Researcher: The target is a bacterial DUF6883 domain-containing protein.

Target sequence: MKLPHADRLEVPQVKVVQYLLSSTHRAGRGKAGFFSAFGFQVSAWEALADALRQQARDNAVTLLENTPFGTRYIIEGPLVAQNGRQLQVRTVWFIDEGGQAPRLVTAYPLKRRTP

Starting nanobody, numbered sequentially along its chain: QVQLVESGGGVVQPGRSLRLSCAASGFTNDDYVMGWYRQAPGKQRELVASIGLSDGSTNYADSVKGRFTISRDNSKNTMYLQMNSLKPEDTAVYYCATGDLSGTYRPAEVHWGQGTQVTVSS

The predicted pose of the binder on its target:
């Protein structure tokens, strides 16, 4: 199964700049180290946003959960950096109740799976 | 642990306003959604409005769009529901609720307040 409404993926600038790429965000700074090591930078935050959208389009949904607020979708698979390197990530997307546009909740680095 | 403390319910005449407040504590990350549900007698609970903790993304039930506004103050500890142009059909118990959307292998943890009665009648 693929993420519904994958043509309308929302990746808010604040989520990328102030969380995923923020070296000072308490919950996000480990992730910032991970993404910056693959060349993603705050000054060109759209590159990470586009890579996250593409990861969600290219990979099947791993987990779907209905909640009182809407539906969570978890997608695991490679995210492709602009230099062609691939990182294994888990992205979490949320479609609000009654909504039709998945918005990014968070992304997690996954450890390398193979030597 | 997440704790939710509601206030602001009451009895009002049609066309008037109320503001509900939900004081929250115990968040462990920024990936929560908070919001309000309501339940009228004999009806299912329905989502009224919600707001994302980190991105401020709002969502409203069609029945309240243009009349209700959900917000958080800058301290991030209190959520509000401003209810304007109240109608008798808005009468319900209103519940503050929150869910941690960040988990991967566990269901989202959802916490509910005890509810506050809103009654719109002449």
């Amino acid at each position: 199964m693929k993420l519904p409404h994958a043509d309308r993926l929302e990746v808010p600038q604040v989520k990328v700049v102030q969380y995923l790429l923020s070296s000072t965000h308490r919950a996000g700074r480990g992730k910032a180290g991970f993404f910056s090591a693959f060349g993603f930078q705050v000054s060109a935050w759209e590159a990470l946003a586009d890579a996250l959208r593409q990861q969600a389009r290219d990979n099947a949904v791993t987990l779907l959960e209905n909640t009182p607020f809407g539906t969570r979708y978890i997608i695991e698979g490679p995210l492709v950096a602009q230099n062609g390197r691939q990182l294994q990530v888990r992205t979490v997307w949320f479609i609000d109740e009654g909504g039709q546009a998945p918005r990014l909740v968070t992304a997690y680095p996954l450890k390398r799976r193979t030597p | 642990q997440v704790q939710l403390v509601e206030s602001g319910g009451g009895v009002v005449q049609p066309g008037r306003s109320l503001r509900l407040s939900c004081a929250a504590s115990g968040f462990t990350n920024d990936d929560y959604v908070m919001g309000w549900y309501r339940q009228a007698p004999g009806k299912q609970r329905e989502l009224v409005a919600s707001i994302g903790l980190s991105d401020g993304s709002t969502n409203y039930a069609d029945s309240v769009k243009g009349r209700f506004t959900i917000s958080r103050d800058n301290s991030k500890n209190t959520m509000y529901l401003q209810m304007n142009s109240l109608k008798p059909e808005d009468t319900a118990v209103y519940y503050c609720a929150t869910g941690d959307l960040s988990g991967t292998y566990r269901p989202a943890e959802v916490h509910w307040g005890q509810g506050t009665q809103v009654t719109v009648s002449s």

Modeller: Every structure and outcome here reflects a computed view of the interface rather than a laboratory measurement.

Researcher: The first round makes the binder replacements D31I and L101Y. In CDR1, D31 forms a salt bridge with target K15, hydrogen-bonds to Y19 and touches V105. In CDR3, L101 lies against target R72, F94 and V105, its backbone bonding to R72. Tell me plainly whether the pair helps or harms binding.

Modeller: It harms predicted binding greatly. No reliable pose emerges, so the starting design remains the reference. Losing a charge pair or crowding the leucine's site could each be responsible.

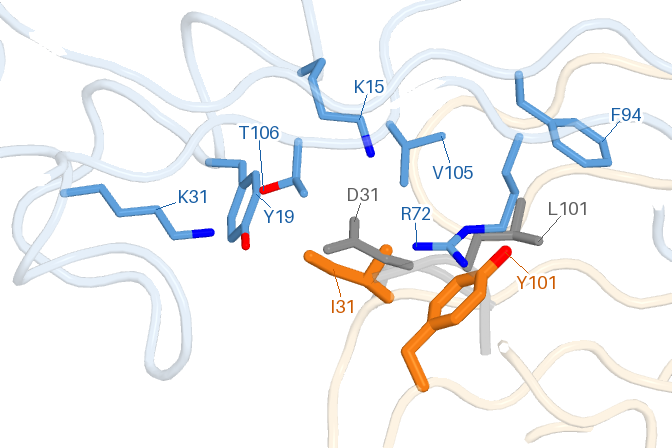
D31I and L101Y overlaid on the earlier pose near target K15, Y19, R72 and F94, with old side chains gray, new ones orange and target residues blue. The close-ups each come from a single predicted structure, whose polar contacts are dashed; the discussion ignores those that don't recur across predictions.

Researcher: In CDR2, D55 pairs with target R103 and touches P12, while CDR3's A97 rests against target F69. If I introduce D55G and A97Q, does binding go down?

Modeller: Yes, predicted binding drops sharply, again without a dependable pose. Glycine cannot keep the salt bridge, and glutamine may be too large beside target F69.

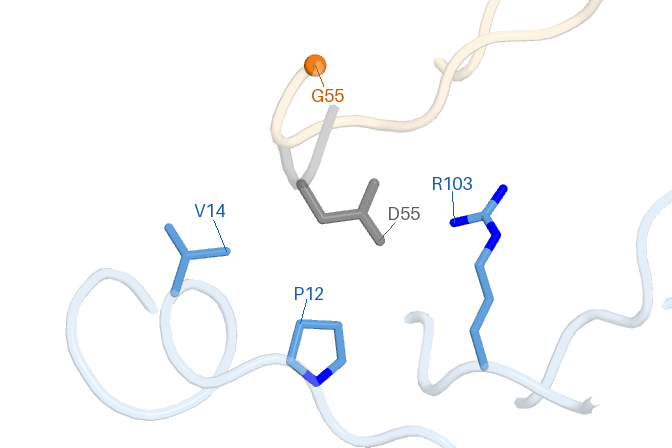
D55G overlaid on the earlier pose, near target P12, V14 and R103.

Researcher: Binder S54 hydrogen-bonds to target K15, and binder G99 grazes target F69. Does binding get worse or better with S54V and G99M?

Modeller: Better, the prediction says, and this becomes the reference. V54 leans on target K15, while M99 reaches from CDR3 across target T67, F69 and F94. Methionine plausibly covers a largely nonpolar patch that glycine leaves open, though this round cannot separate the replacements.

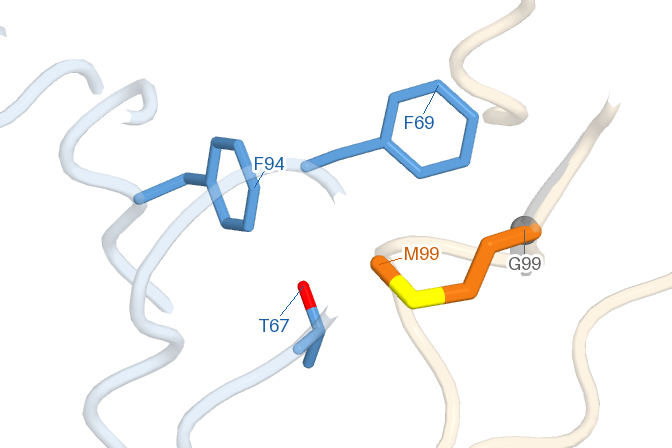
G99M beside target T67, F69 and F94.

Researcher: Binder D30 touches and hydrogen-bonds to target H25, and binder D55 still meets target P12 and R103. Is D30L with D55R deleterious to binding?

Modeller: Yes, deleterious as modelled. L30 only skims target K15, and R55 hardly reaches target E10 and R103. Both polar interactions disappear, and placing arginine near another arginine probably adds repulsion.

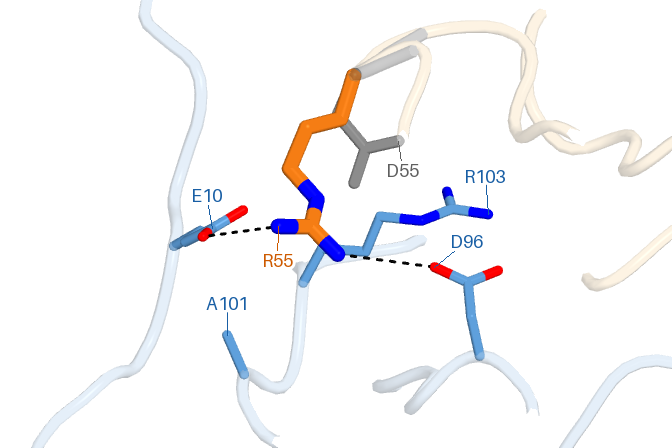
D55R near target E10, D96 and R103, with the old binder overlaid on the new pose.

Researcher: CDR3's T104 lightly brushes target L63, R72, I74 and R90. Tell me whether T104V helps or harms.

Modeller: Neither, really, in the prediction. Valine sits more closely against target I74, R90 and Y108, but that brings no clear advantage. The reference keeps the similarly shaped threonine.

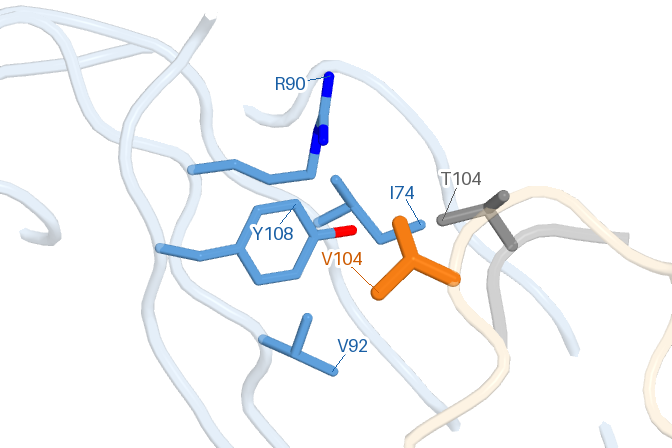
T104V among target I74, R90, V92 and Y108.

Researcher: Binder N29 has no steady partner, while M99 covers target T67, F69 and F94. If I introduce N29S and M99G, does binding go down?

Modeller: Yes, it is predicted to drop. S29 also lacks a partner, and G99 merely grazes target F69. Lost methionine packing is the likelier cause.

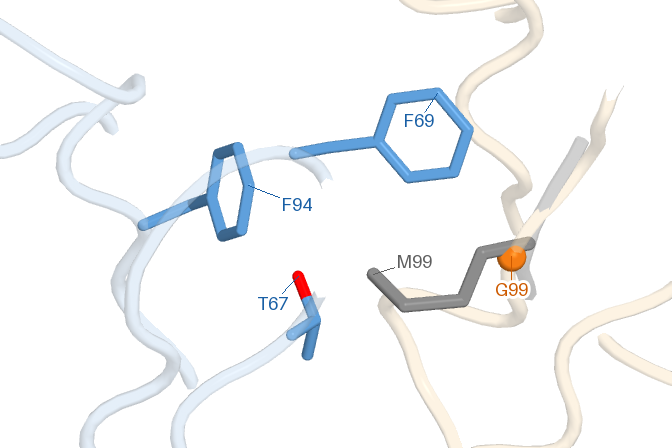
M99G beside target T67, F69 and F94.

Researcher: Binder V54 rests against target K15. Can you tell me whether binding gets worse or better with V54G?

Modeller: Most likely neither, as computed, so valine stays. G54 only skims target V14, and binder M99 loses target F94 without evident cost. Valine seems dispensable, which points to methionine as the source of their earlier joint gain.

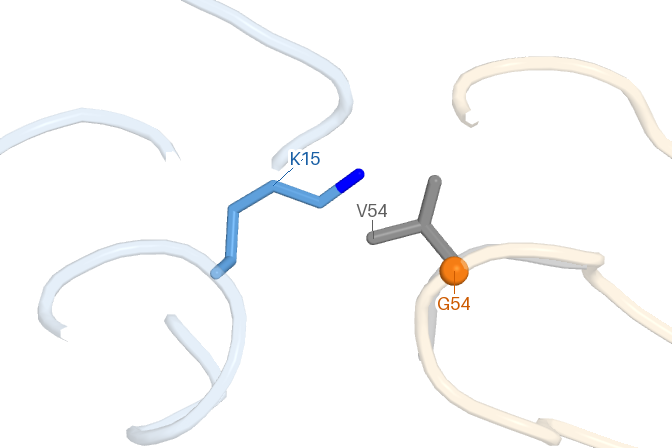
V54G beside target K15.

Researcher: CDR3's E109 makes no lasting target contact. Is E109T deleterious?

Modeller: No, it is predicted to be neutral and is not kept. Threonine finds no partner either, so the charge here probably matters little to the interface.

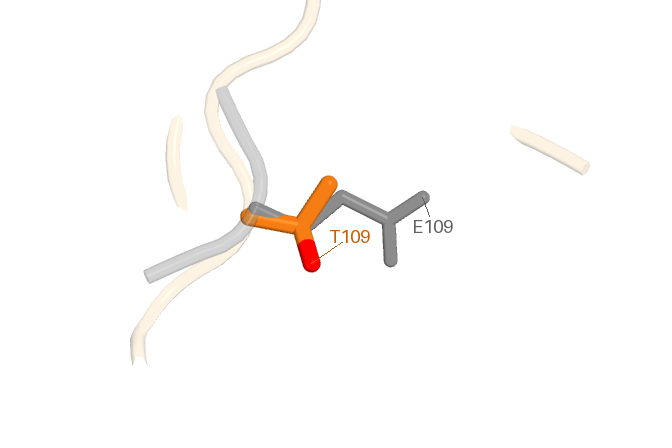
E109T, with no target residue close enough to draw.

Researcher: Binder A108 hydrogen-bonds through its backbone to target E65. Plainly, does A108P help or harm?

Modeller: Neither, by the prediction, so alanine stays. Proline, which lacks a backbone NH, loses that bond but nestles against target E65, T67 and R72. The two effects may cancel.

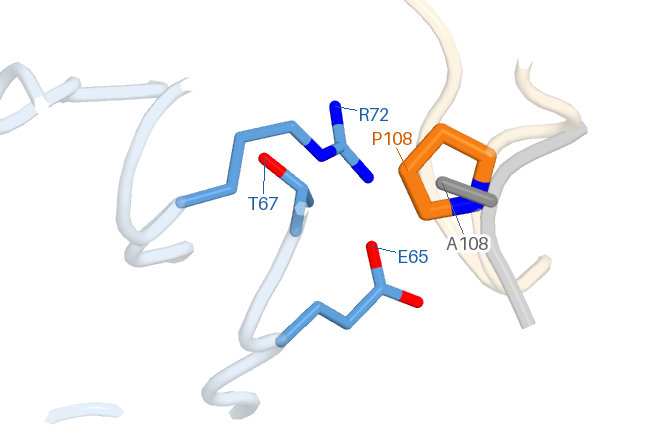
A108P beside target E65, T67 and R72.

Researcher: In the reference, binder Y105 has no steady contact, and R106 just brushes target L63 and E65. If I introduce Y105F and R106S, does binding go down?

Modeller: No, predicted binding holds steady, and the reference stands. F105 makes a backbone bond to target R72, and S106 keeps the same faint contacts. Neither original side chain seems essential in this setting.

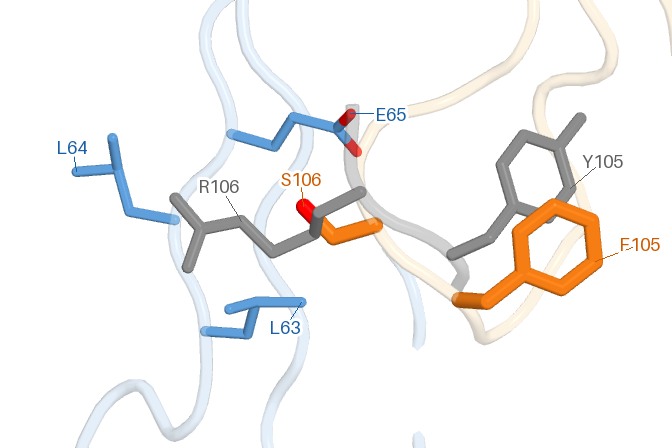
Y105F and R106S near target L63, L64 and E65.

Researcher: Binder G103 scarcely reaches target R72 and I74. Is binding worse or better with G103D?

Modeller: Most likely neither, as modelled, so glycine stays. D103 gains a backbone bond to target R72, and binder T104 engages target R90 and V92. These contacts do not explain the lack of gain.

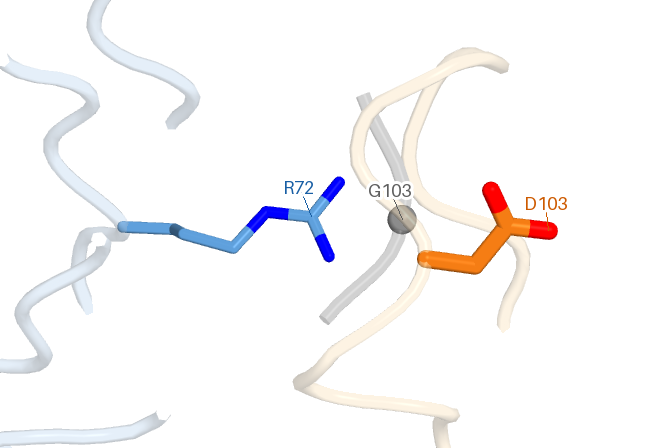
G103D beside target R72.

Researcher: CDR2's G52 makes only glancing contact with target R103. Is G52W deleterious to binding?

Modeller: No, it is predicted to be advantageous, and it joins the reference. Tryptophan spreads over target F94, R103 and V105 and hydrogen-bonds to D96. Its broad ring and polar NH appear to suit this mixed surface, outweighing the packing lost at binder V54, D55 and S57.

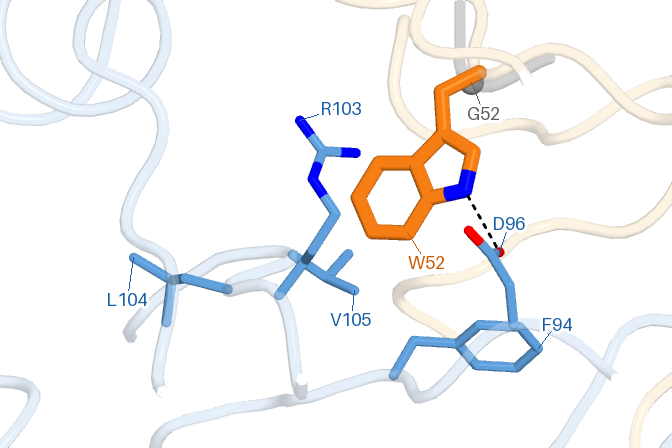
G52W among target F94, D96, R103 and V105.

Researcher: Binder L101 lies against target F94 and V105, with a backbone bond to R72. Tell me plainly whether L101T helps or harms.

Modeller: It harms predicted binding severely. Threonine only skims target V92, V105 and T106, and CDR1's contacts shift, with D31 losing its salt bridge to target K15. A shorter, more polar side chain probably cannot anchor the loop on this hydrophobic patch.

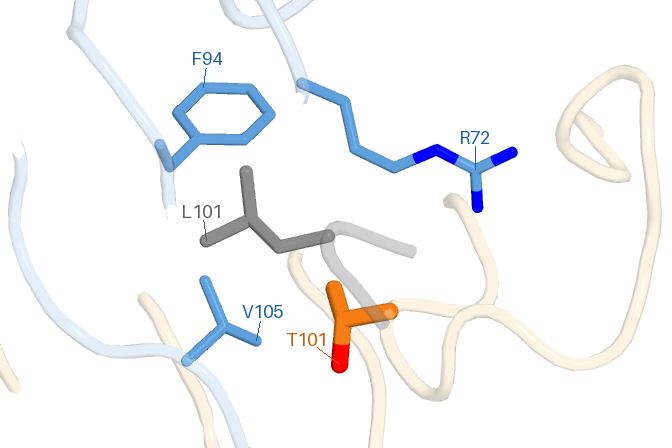
L101T near target R72, F94 and V105.

Researcher: Binder W52 covers target F94, R103 and V105 and bonds to D96. Binder A108 bonds to target E65 and touches T67. If I introduce W52F and A108P, does binding go down?

Modeller: Yes, computed binding drops. F52 touches target F94, D96 and R103, and P108 touches target E65, but both hydrogen bonds vanish. Since A108P alone is neutral on an earlier reference, suspicion falls on phenylalanine's smaller ring and missing NH.

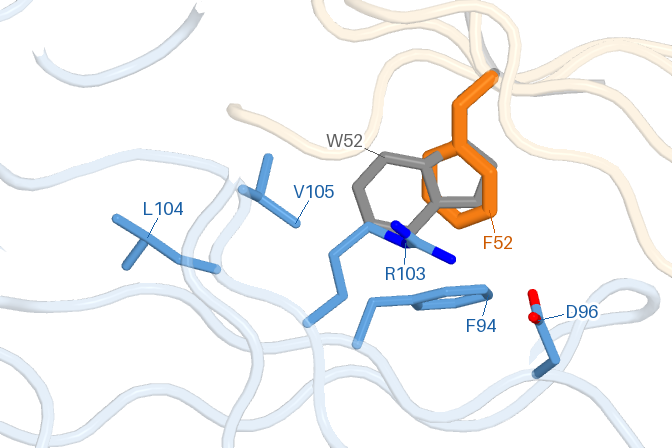
W52F among target F94, D96, R103 and V105.

Researcher: CDR2's N59 touches target D96 and bonds to the backbone of target E97, while binder A108 meets target E65 and T67. Does binding get worse or better with N59W and A108H?

Modeller: Much worse, the prediction says. W59 keeps the backbone bond and H108 bonds to target E65 and R72, but binder M99 loses target F94 and binder D100 loses its backbone bond to target R72. The added bulk may unsettle CDR3, with either replacement to blame.

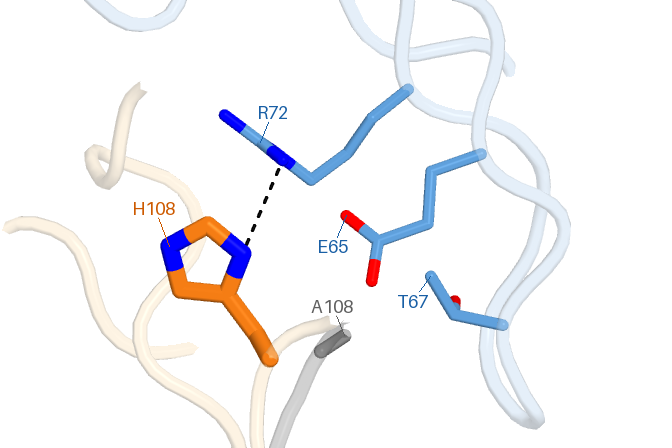
A108H beside target E65, T67 and R72.

Researcher: Binder S50 rests against target F69, and W52 spans target F94, D96, R103 and V105. Is S50T with W52L deleterious?

Modeller: Yes, strongly deleterious as modelled. T50 still meets target F69, but L52 retains only target R103. Leucine probably cannot match tryptophan's reach or hydrogen bond, although threonine may contribute to the loss.

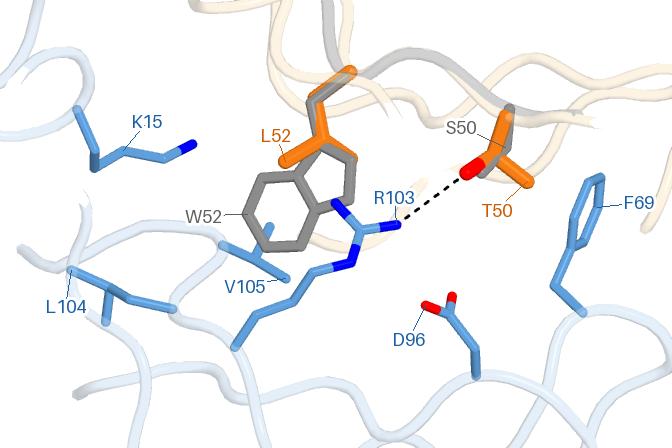
S50T and W52L near target F69, D96 and R103, with the old binder overlaid on the new pose.

Researcher: Binder W52 holds that same patch, and M99 covers target T67, F69 and F94. Do W52G and M99E together help or harm?

Modeller: They harm predicted binding greatly. G52 has no steady contact. E99 bonds to target T67 and still touches F69, but loses F94. Removing the large ring while putting a charge beside aromatic residues is plausibly costly on both counts.

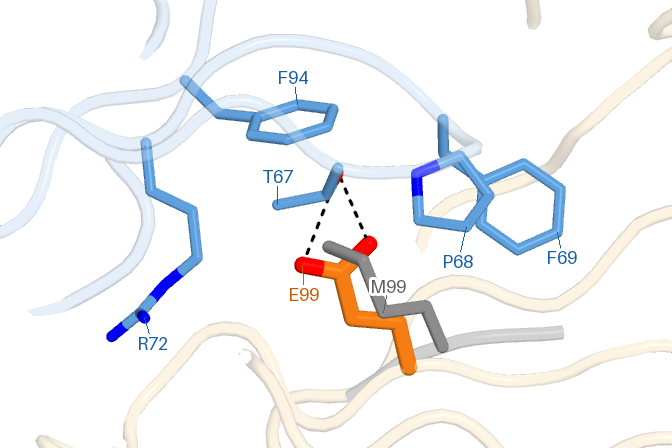
M99E near target T67, F69, R72 and F94.

Researcher: CDR1's V33 touches target F69, and binder G103 grazes target R72. If I introduce V33I and G103N, does binding go down?

Modeller: No, predicted binding goes up, and both enter the reference. I33 stays against target F69, N103 makes a backbone bond to target R72, and binder D30 and V54 engage target Y19. Isoleucine may fill its space better, especially as G103D adds a similar bond without benefit, but neither replacement is tested alone.

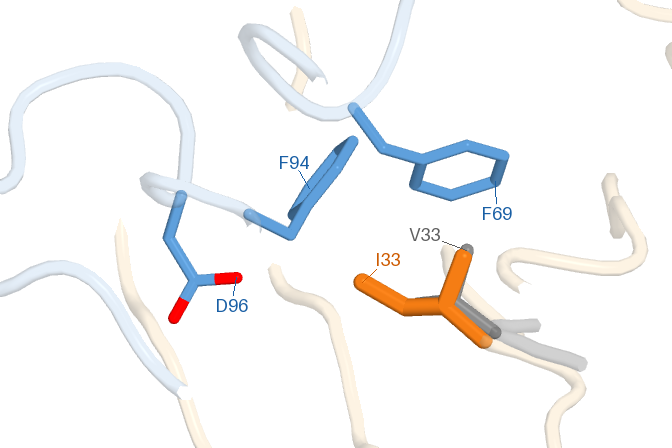
V33I near target F69, F94 and D96.

Researcher: Binder R106 now lies against target L63. Can you tell me whether binding gets worse or better with R106K?

Modeller: Worse, most likely, by the prediction. Lysine only brushes target R72, and binder D30 and V54 lose target Y19. Charge is conserved, so arginine's shape may matter here. Serine is tolerated in an earlier pairing, suggesting that this preference depends on the surrounding design.

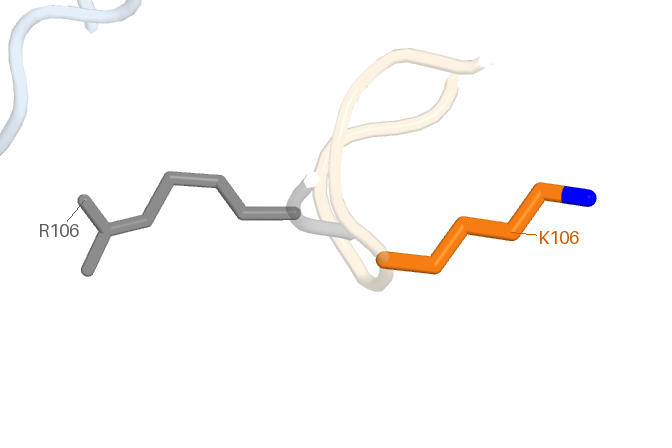
R106K with the old binder overlaid on the new pose and no target residue close enough to draw.

Researcher: Which design comes out best overall?

Modeller: The one carrying V33I, G52W, S54V, G99M and G103N. Its interface is confidently modelled, and it is predicted to bind far better than the start.

Final sequence: QVQLVESGGGVVQPGRSLRLSCAASGFTNDDYIMGWYRQAPGKQRELVASIWLVDGSTNYADSVKGRFTISRDNSKNTMYLQMNSLKPEDTAVYYCATMDLSNTYRPAEVHWGQGTQVTVSS

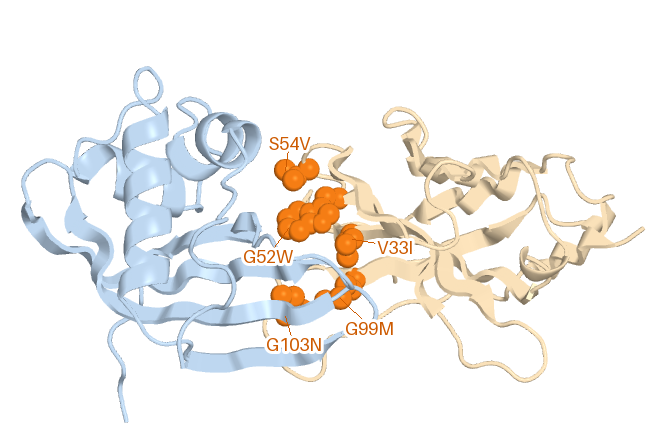
The whole final complex, with the target pale blue, the binder pale orange and side chains that differ from the start as orange spheres.

Researcher: What does this target want from a binder?

Modeller: The predictions favor covering target F69, F94 and V105 with well-fitted hydrophobic side chains. The clearest cases are tryptophan at binder position 52, which also bonds to target D96, and leucine at 101. Methionine at 99 is well supported, while isoleucine at 33 and asparagine at 103 are favored as a pair. Framework Y37, L47 and W112 add contacts around target P68 and F69.

Around that core, the favored design keeps binder D31 and D55 opposite target K15 and R103, CDR3 backbone bonds to target R72, and arginine at binder position 106. Binder positions 54, 104 and 109 tolerate the single replacements tried.

The predictions argue against threonine at binder position 101 and lysine at 106. From paired replacements, with less certain blame, they also discourage shrinking 52, putting glycine or glutamate at 99, removing those aspartates, and adding bulky side chains at 59, 97, 101 or 108.